# Side-chain changes in a minibinder against a Pseudomonas ASCH domain-containing protein

The binder covered two patches on its target, an ASCH domain-containing protein from Pseudomonas: a stretch of loops and strand bearing aspartates, tyrosines and a lysine, and a helix with a largely charged face.

Target sequence: MKALSIRQPWAWLVANGHKDIENRDWATNFRGRFLVHASKGMTREEYEEARDYAARNGVTIPAPHELERGGIVGKASIIGCVYDSDSPWFFGKYGFELSDARPLPFQPMKGQLGFFEVEAAP

Starting binder, 65 residues long: QTPLERALKIAQREHASYKSILRRTARELHADGRKDKALNKAIDILVRKTAMYLKLVYKLEVALQ

Predicted complex (target, then binder):
């Protein structure tokens, strides 16, 4: 199954169905199910900006120590790729439209750039 | 209207303006089959400016609390 690395707290927002667009500098023709991989890195500034932006949109995110990083945290479906959207979660060059997000038990795993294959999908 | 409130309204207008330019430029690039390198580079700049003004709007809103 394909996986995509996303930085926290954005990975949590995706996996829990709050964030309906994943922002990228590149477009994709991929459609279907993928695993949400939470990247290892997160600065305090990144956390605070995301927390404040989520709060403006009615979402309270977990505390930094509650956000699992460096592994699989959920799954979702890519149902489209857009360069324009009215979603408050679209702020990049391209947006992958998401649906049917579900959190998963944390599975430690190294991430890779772009889509990568996970053979023992949860 | 306070100077801080006026600054917020200006930042909101700048954000909306850059977002509108970004949307139009992206439509033109994609109508051209994504071949125009100058439009592609302009979109990268417009994404950054739109994001910068959105952050400024947010900071000014916090300052008004």
């Amino acid at each position: 199954m394909k996986a995509l690395s996303i930085r926290q707290p954005w990975a949590w927002l995706v996996a829990n169905g709050h964030k309906d667009i994943e922002n990228r500098d590149w477009a994709t023709n991929f459609r279907g199910r993928f695993l949400v991989h939470a990247s290892k890195g997160m600065t305090r500034e990144e956390y605070e900006e995301a927390r404040d932006y989520a709060a403006r949109n009615g979402v309270t995110i977990p505390a930094p120590h509650e956000l699992e990083r460096g592994g699989i945290v959920g799954k979702a479906s890519i149902i489209g790729c857009v360069y324009d959207s009215d979603s408050p979660w679209f702020f990049g060059k391209y947006g992958f439209e998401l649906s049917d997000a579900r959190p998963l038990p944390f599975q430690p795993m190294k991430g890779q750039l772009g889509f990568f294959e996970v053979e023992a999908a949860p | 209207q306070t100077p801080l409130e006026r600054a917020l309204k200006i930042a909101q207008r700048e954000h909306a303006s850059y977002k509108s330019i970004l949307r139009r430029t992206a439509r033109e690039l994609h109508a051209d089959g994504r071949k125009d390198k100058a439009l592609n580079k302009a979109i990268d700049i417009l994404v950054r400016k739109t994001a910068m003004y959105l952050k400024l709007v947010y900071k000014l809103e916090v300052a008004l609390q």

All structures and binding outcomes here came from computation, not from lab measurements. Each step changed the current lead, meaning the best design so far.

## 1. Asp44→Asn

Asp44, on the binder's second helix, formed a salt bridge with target Lys93. Under Asp44→Asn, predicted binding was far worse. The variant could not be placed reliably, so the starting design may have depended on that charge pair.

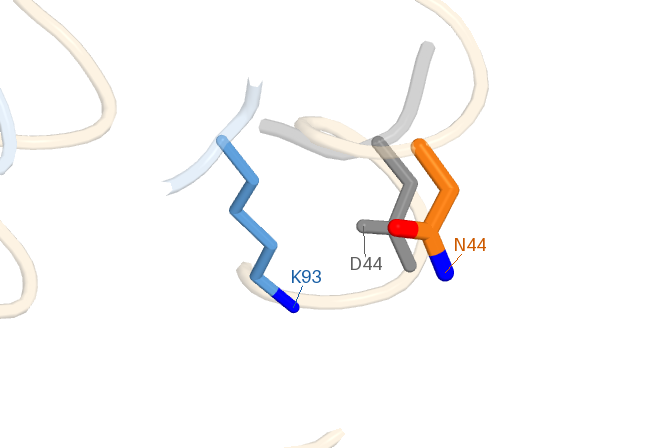
Asp44→Asn beside target Lys93, with the old side chain gray, the new one orange and target residues blue. Only one of the repeated predictions is pictured each time, with dashes for its possible hydrogen bonds; some don't hold up in repeat predictions, and the text doesn't count them.

## 2. His30→Met

His30, on the binder's first helix, rested against target Tyr83 and Tyr94. According to the prediction, the His30→Met variant bound far worse than the current lead. No dependable complex emerged. A flexible methionine probably could not replace a flat, polar ring against the tyrosines.

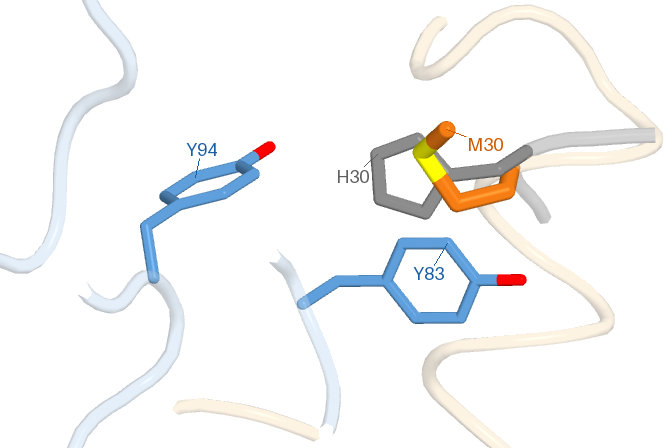
His30→Met with target Tyr83 and Tyr94.

## 3. Asp44→Asn + Tyr58→Arg

Binder Asp44 paired with target Lys93, while Tyr58 lay against target Arg56. For the binder carrying both changes, predicted association was strongly disfavored relative to the current lead. Its placement was uncertain, and since Asp44→Asn alone had done similar damage, the arginine's share was unclear.

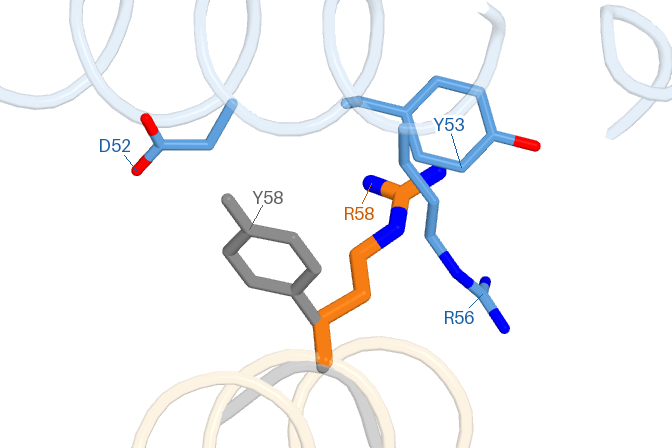
Tyr58→Arg, overlaid on the earlier design's pose, with target Asp52, Tyr53 and Arg56.

## 4. Leu54→Val

Leu54, on the binder's second helix, only grazed target Tyr53 and Arg56. For modelled binding, Leu54→Val was highly detrimental. No trustworthy arrangement remained. Such light contacts hardly explained the loss, though valine's shorter reach or lower helix propensity may have mattered.

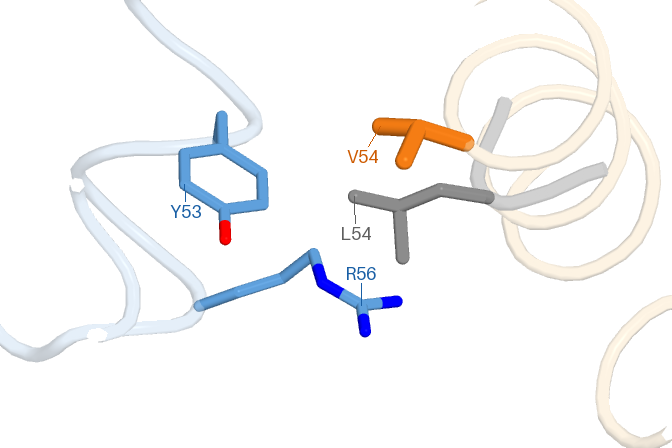
Leu54→Val near target Tyr53 and Arg56.

## 5. Asn40→Phe + Tyr58→Arg

Binder Asn40 hydrogen-bonded to target Lys93, and Tyr58 leaned on target Arg56. In the prediction, this variant seemed to bind far less strongly than the current lead. Its position was unresolved. A lost hydrogen bond or repulsion between arginines could have contributed.

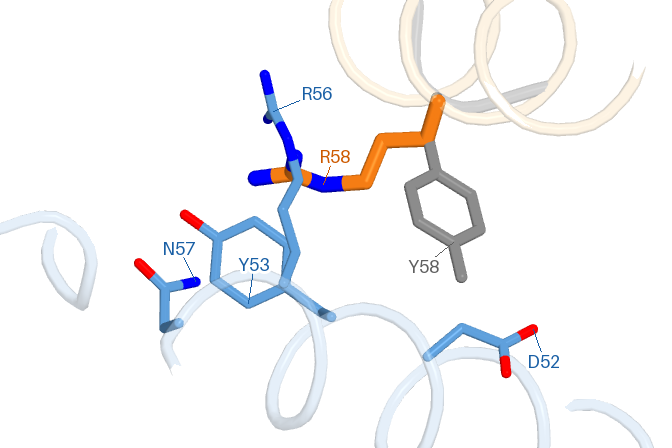
Tyr58→Arg, superimposed on the earlier design's pose, with target Asp52, Tyr53, Arg56 and Asn57.

## 6. Ile43→Val

Ile43, on the binder's second helix, sat against target Lys93. Under Ile43→Val, computed binding was far better, and the variant became the current lead.

Valine kept the Lys93 contact. Elsewhere, binder His30 gained a hydrogen bond to target Tyr94, and binder Arg27 lost its salt bridge to target Asp84. The smaller side chain may have let the helices settle differently.

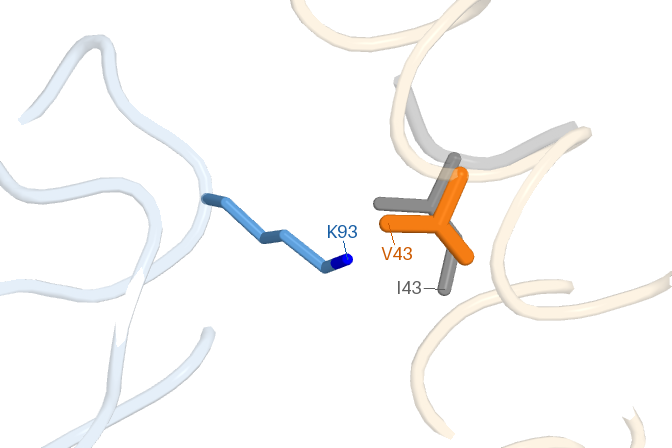
Ile43→Val against target Lys93.

## 7. Tyr58→Lys

Binder Tyr58 now rested on target Tyr53. According to the prediction, the Tyr58→Lys variant bound far worse than the current lead. It had no well-defined position on the target, plausibly because a positive charge near target Arg56 had replaced a nonpolar contact.

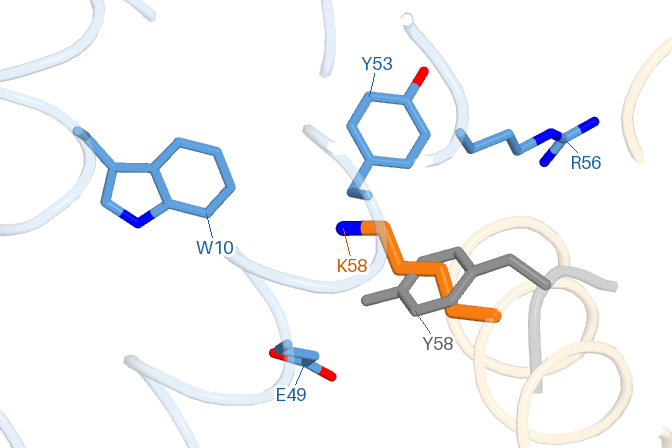
Tyr58→Lys with target Trp10, Glu49, Tyr53 and Arg56.

## 8. Leu29→Phe + Asp44→Asn

Leu29, on the binder's first helix, made no consistent target contact, while Asp44 lay against target Lys93 in a salt bridge. For the binder carrying both changes, predicted association was favored over the current lead, and both were carried forward.

Phe29 brushed target Tyr94, and Asn44 hydrogen-bonded to Lys93. Asp44→Asn had been very harmful in step 1, so Val43 or Phe29 may have made the charge dispensable. Neither new change could be credited alone.

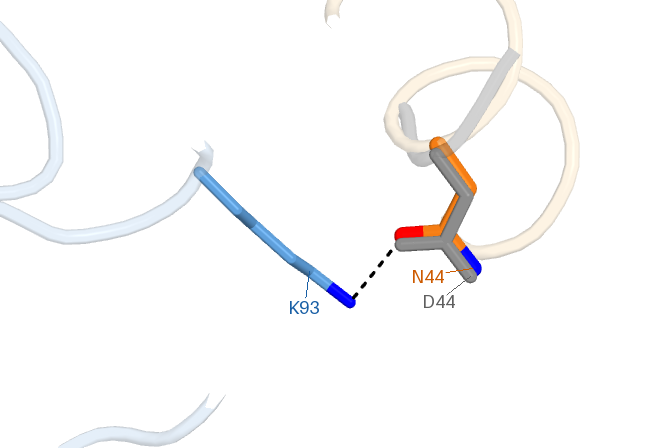
Asp44→Asn next to target Lys93.

## 9. Glu61→Lys

Glu61, near the binder's C-terminus, lay along target Arg56 and formed a salt bridge with it. For predicted binding, Glu61→Lys was detrimental. Lysine still touched Arg56, but the charge reversal likely turned attraction into repulsion.

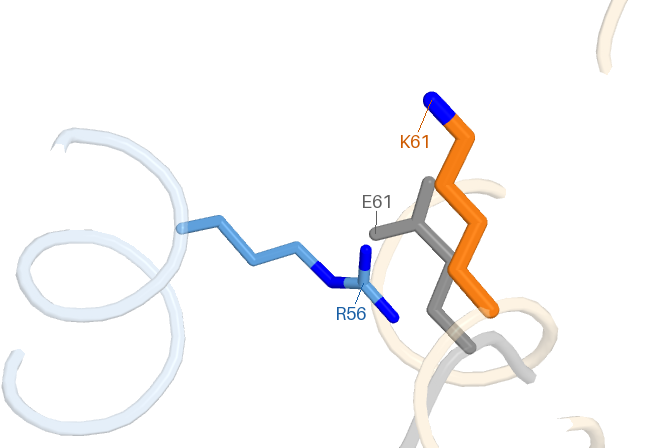
Glu61→Lys beside target Arg56.

## 10. Tyr58→Val

Binder Tyr58 contacted target Asp52 and Tyr53. In the model, the Tyr58→Val variant seemed to bind more strongly than the current lead, which it replaced.

Valine kept the same partners, while binder Lys55 stopped resting on target Glu49. These contacts did not explain the gain, but a compact, uncharged side chain perhaps fitted the target helix more easily.

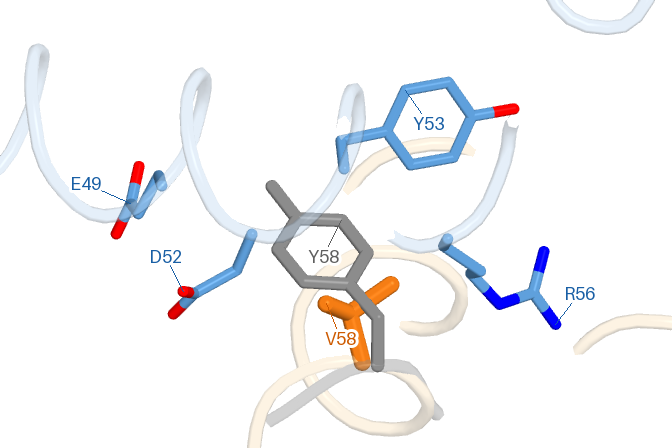
Tyr58→Val with target Glu49, Asp52, Tyr53 and Arg56.

## 11. Lys19→Asn + Arg48→Pro

Neither Lys19 on the binder's first helix nor Arg48 on its second engaged the target consistently. Under these changes, predicted binding was far worse.

The new residues also stayed clear, yet binder His30 lost its hydrogen bond to target Tyr94, and binder Lys59 its salt bridge to target Glu49. Proline probably distorted the helix, although it was not tested alone.

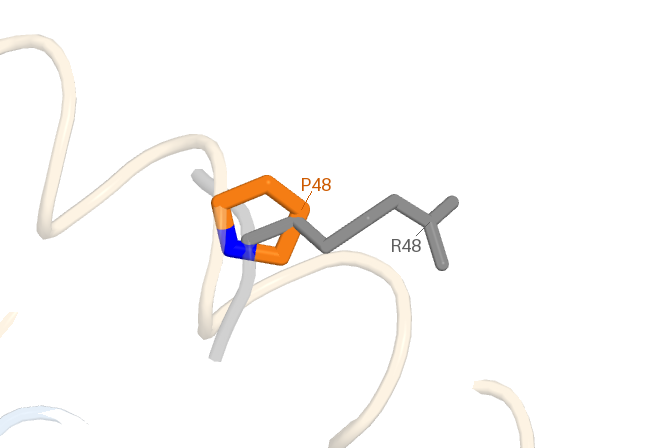
Arg48→Pro, with no target residue near enough to draw.

## 12. Ala26→Lys

Ala26, on the binder's first helix, nestled against target Tyr83. According to the prediction, the Ala26→Lys variant bound about as well as the current lead, and alanine stayed.

Lysine touched target Tyr83 and Lys93 and hydrogen-bonded to their backbones and that of Gly92. The cost of desolvating and ordering it may have cancelled those gains.

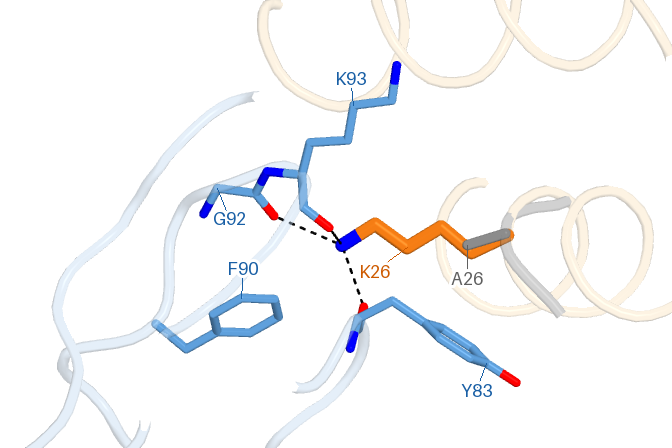
Ala26→Lys among target Tyr83, Phe90, Gly92 and Lys93.

## 13. Val47→Thr

Val47, on the binder's second helix, covered target Gly92 and Lys93. For the binder carrying Val47→Thr, computed association was on par with the current lead, which was retained. Threonine preserved those contacts, presumably through its similar shape, and binder Lys55 again rested on target Glu49.

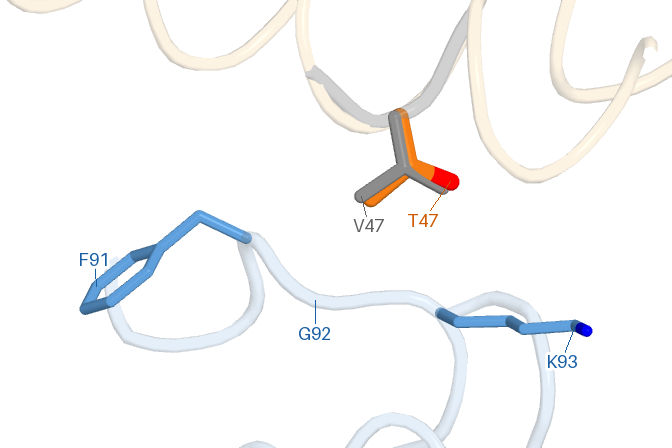
Val47→Thr with target Phe91, Gly92 and Lys93.

## 14. Arg27→Gln

Binder Arg27 by now only skimmed target Tyr83. For predicted binding, Arg27→Gln was essentially neutral, and it was not kept. Glutamine made equally faint contact, suggesting that the charge contributed little.

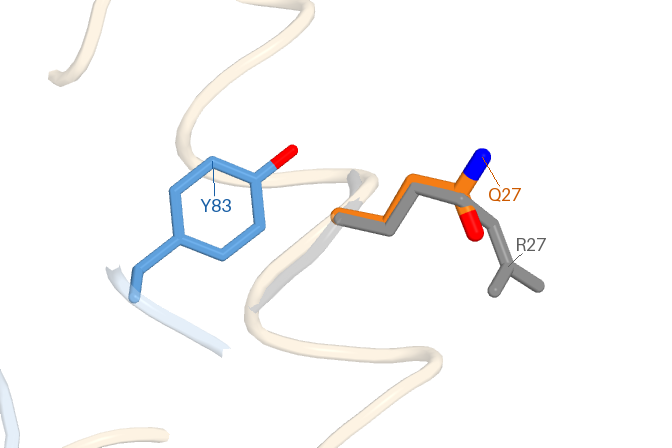
Arg27→Gln near target Tyr83.

## 15. Val47→Ala + Glu61→Asp

Binder Val47 sat on target Gly92 and Lys93, and Glu61 paired with target Arg56. As modelled, this variant seemed to bind less strongly than the current lead.

Ala47 lost regular contact, and Asp61 kept the salt bridge without lying along Arg56, while binder Asn44 settled against Lys93. Either shortening could have cost useful packing.

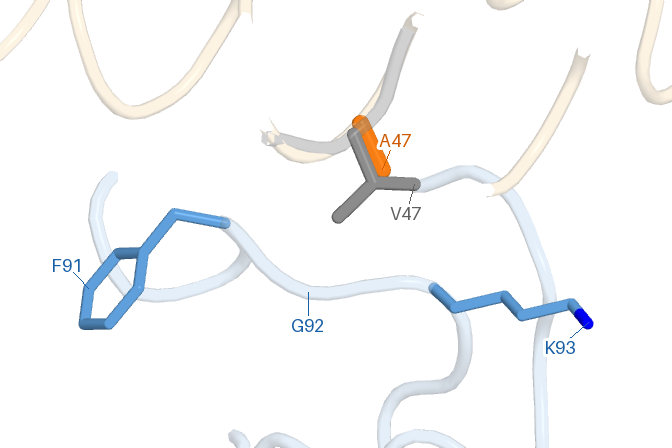
Val47→Ala opposite target Phe91, Gly92 and Lys93.

## 16. Asn40→Asp

Asn40, on the binder's second helix, hydrogen-bonded to target Lys93. Under Asn40→Asp, predicted binding was largely unaffected, so asparagine stayed. Aspartate formed a salt bridge instead, and either polar interaction apparently sufficed.

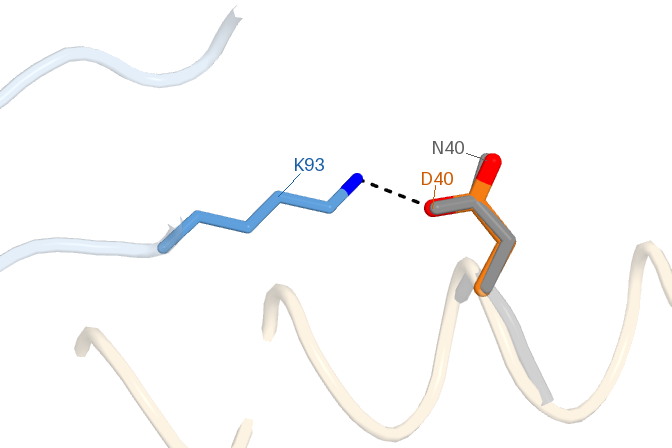
Asn40→Asp beside target Lys93.

## 17. Leu54→Phe + Lys59→Thr

Binder Leu54 pressed on target Tyr53, and Lys59 formed a salt bridge with target Glu49. According to the prediction, this variant bound worse than the current lead.

Phe54 reached target Arg56 as well as Tyr53, but Thr59 had no lasting partner. The lost salt bridge was a plausible cause, though the bulkier ring may also have hurt.

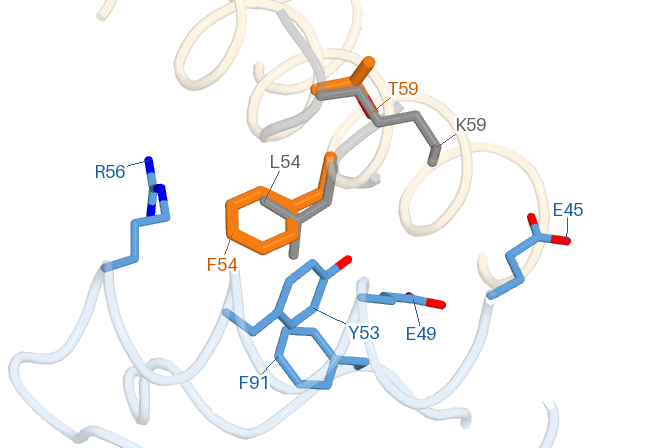
Leu54→Phe + Lys59→Thr with target Glu45, Glu49, Tyr53, Arg56 and Phe91.

## 18. Arg27→Phe

Binder Arg27 made only glancing contact with target Tyr83. For the binder carrying Arg27→Phe, predicted association was on par with the current lead, and arginine remained. The ring also merely grazed Tyr83, suggesting a peripheral position.

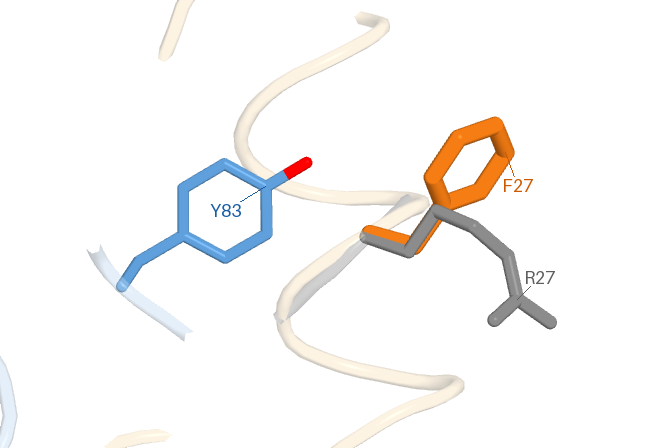
Arg27→Phe near target Tyr83.

## The best design and what the predictions favored

The best design carried Leu29→Phe + Ile43→Val + Asp44→Asn + Tyr58→Val. It was predicted to bind far better than the start, with a confidently modelled interface.

Final sequence: QTPLERALKIAQREHASYKSILRRTAREFHADGRKDKALNKAVNILVRKTAMYLKLVVKLEVALQ

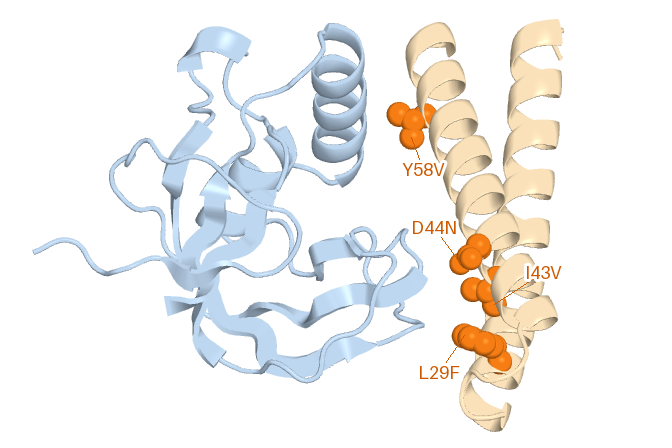
The final complex, with the target pale blue, the binder pale orange and side chains differing from the start as orange spheres.

Around target Gly92 and Lys93, the predictions favored small branched binder residues (Val43, and Val or Thr at 47) and polar partners for the lysine at 40 and 44. Asn44 fared well only alongside Val43 and Phe29. Against target Tyr83 and Tyr94, binder His30 was much preferred to methionine, whereas 26 and 27 tolerated substitution. Binder Arg23 paired with target Asp84 and Asp86 but was never varied.

Along the target helix, they favored aliphatic Leu54 and Val58 against target Tyr53, flanked by complementary charges: binder Lys55 and Lys59 toward target Glu49, and binder Glu61 toward target Arg56.

They argued against positive charge at binder positions 58 and 61, valine at 54 and, less certainly, a mid-helix proline or shorter side chains at 47, 59 and 61. Extra contacts alone did not ensure better predicted binding.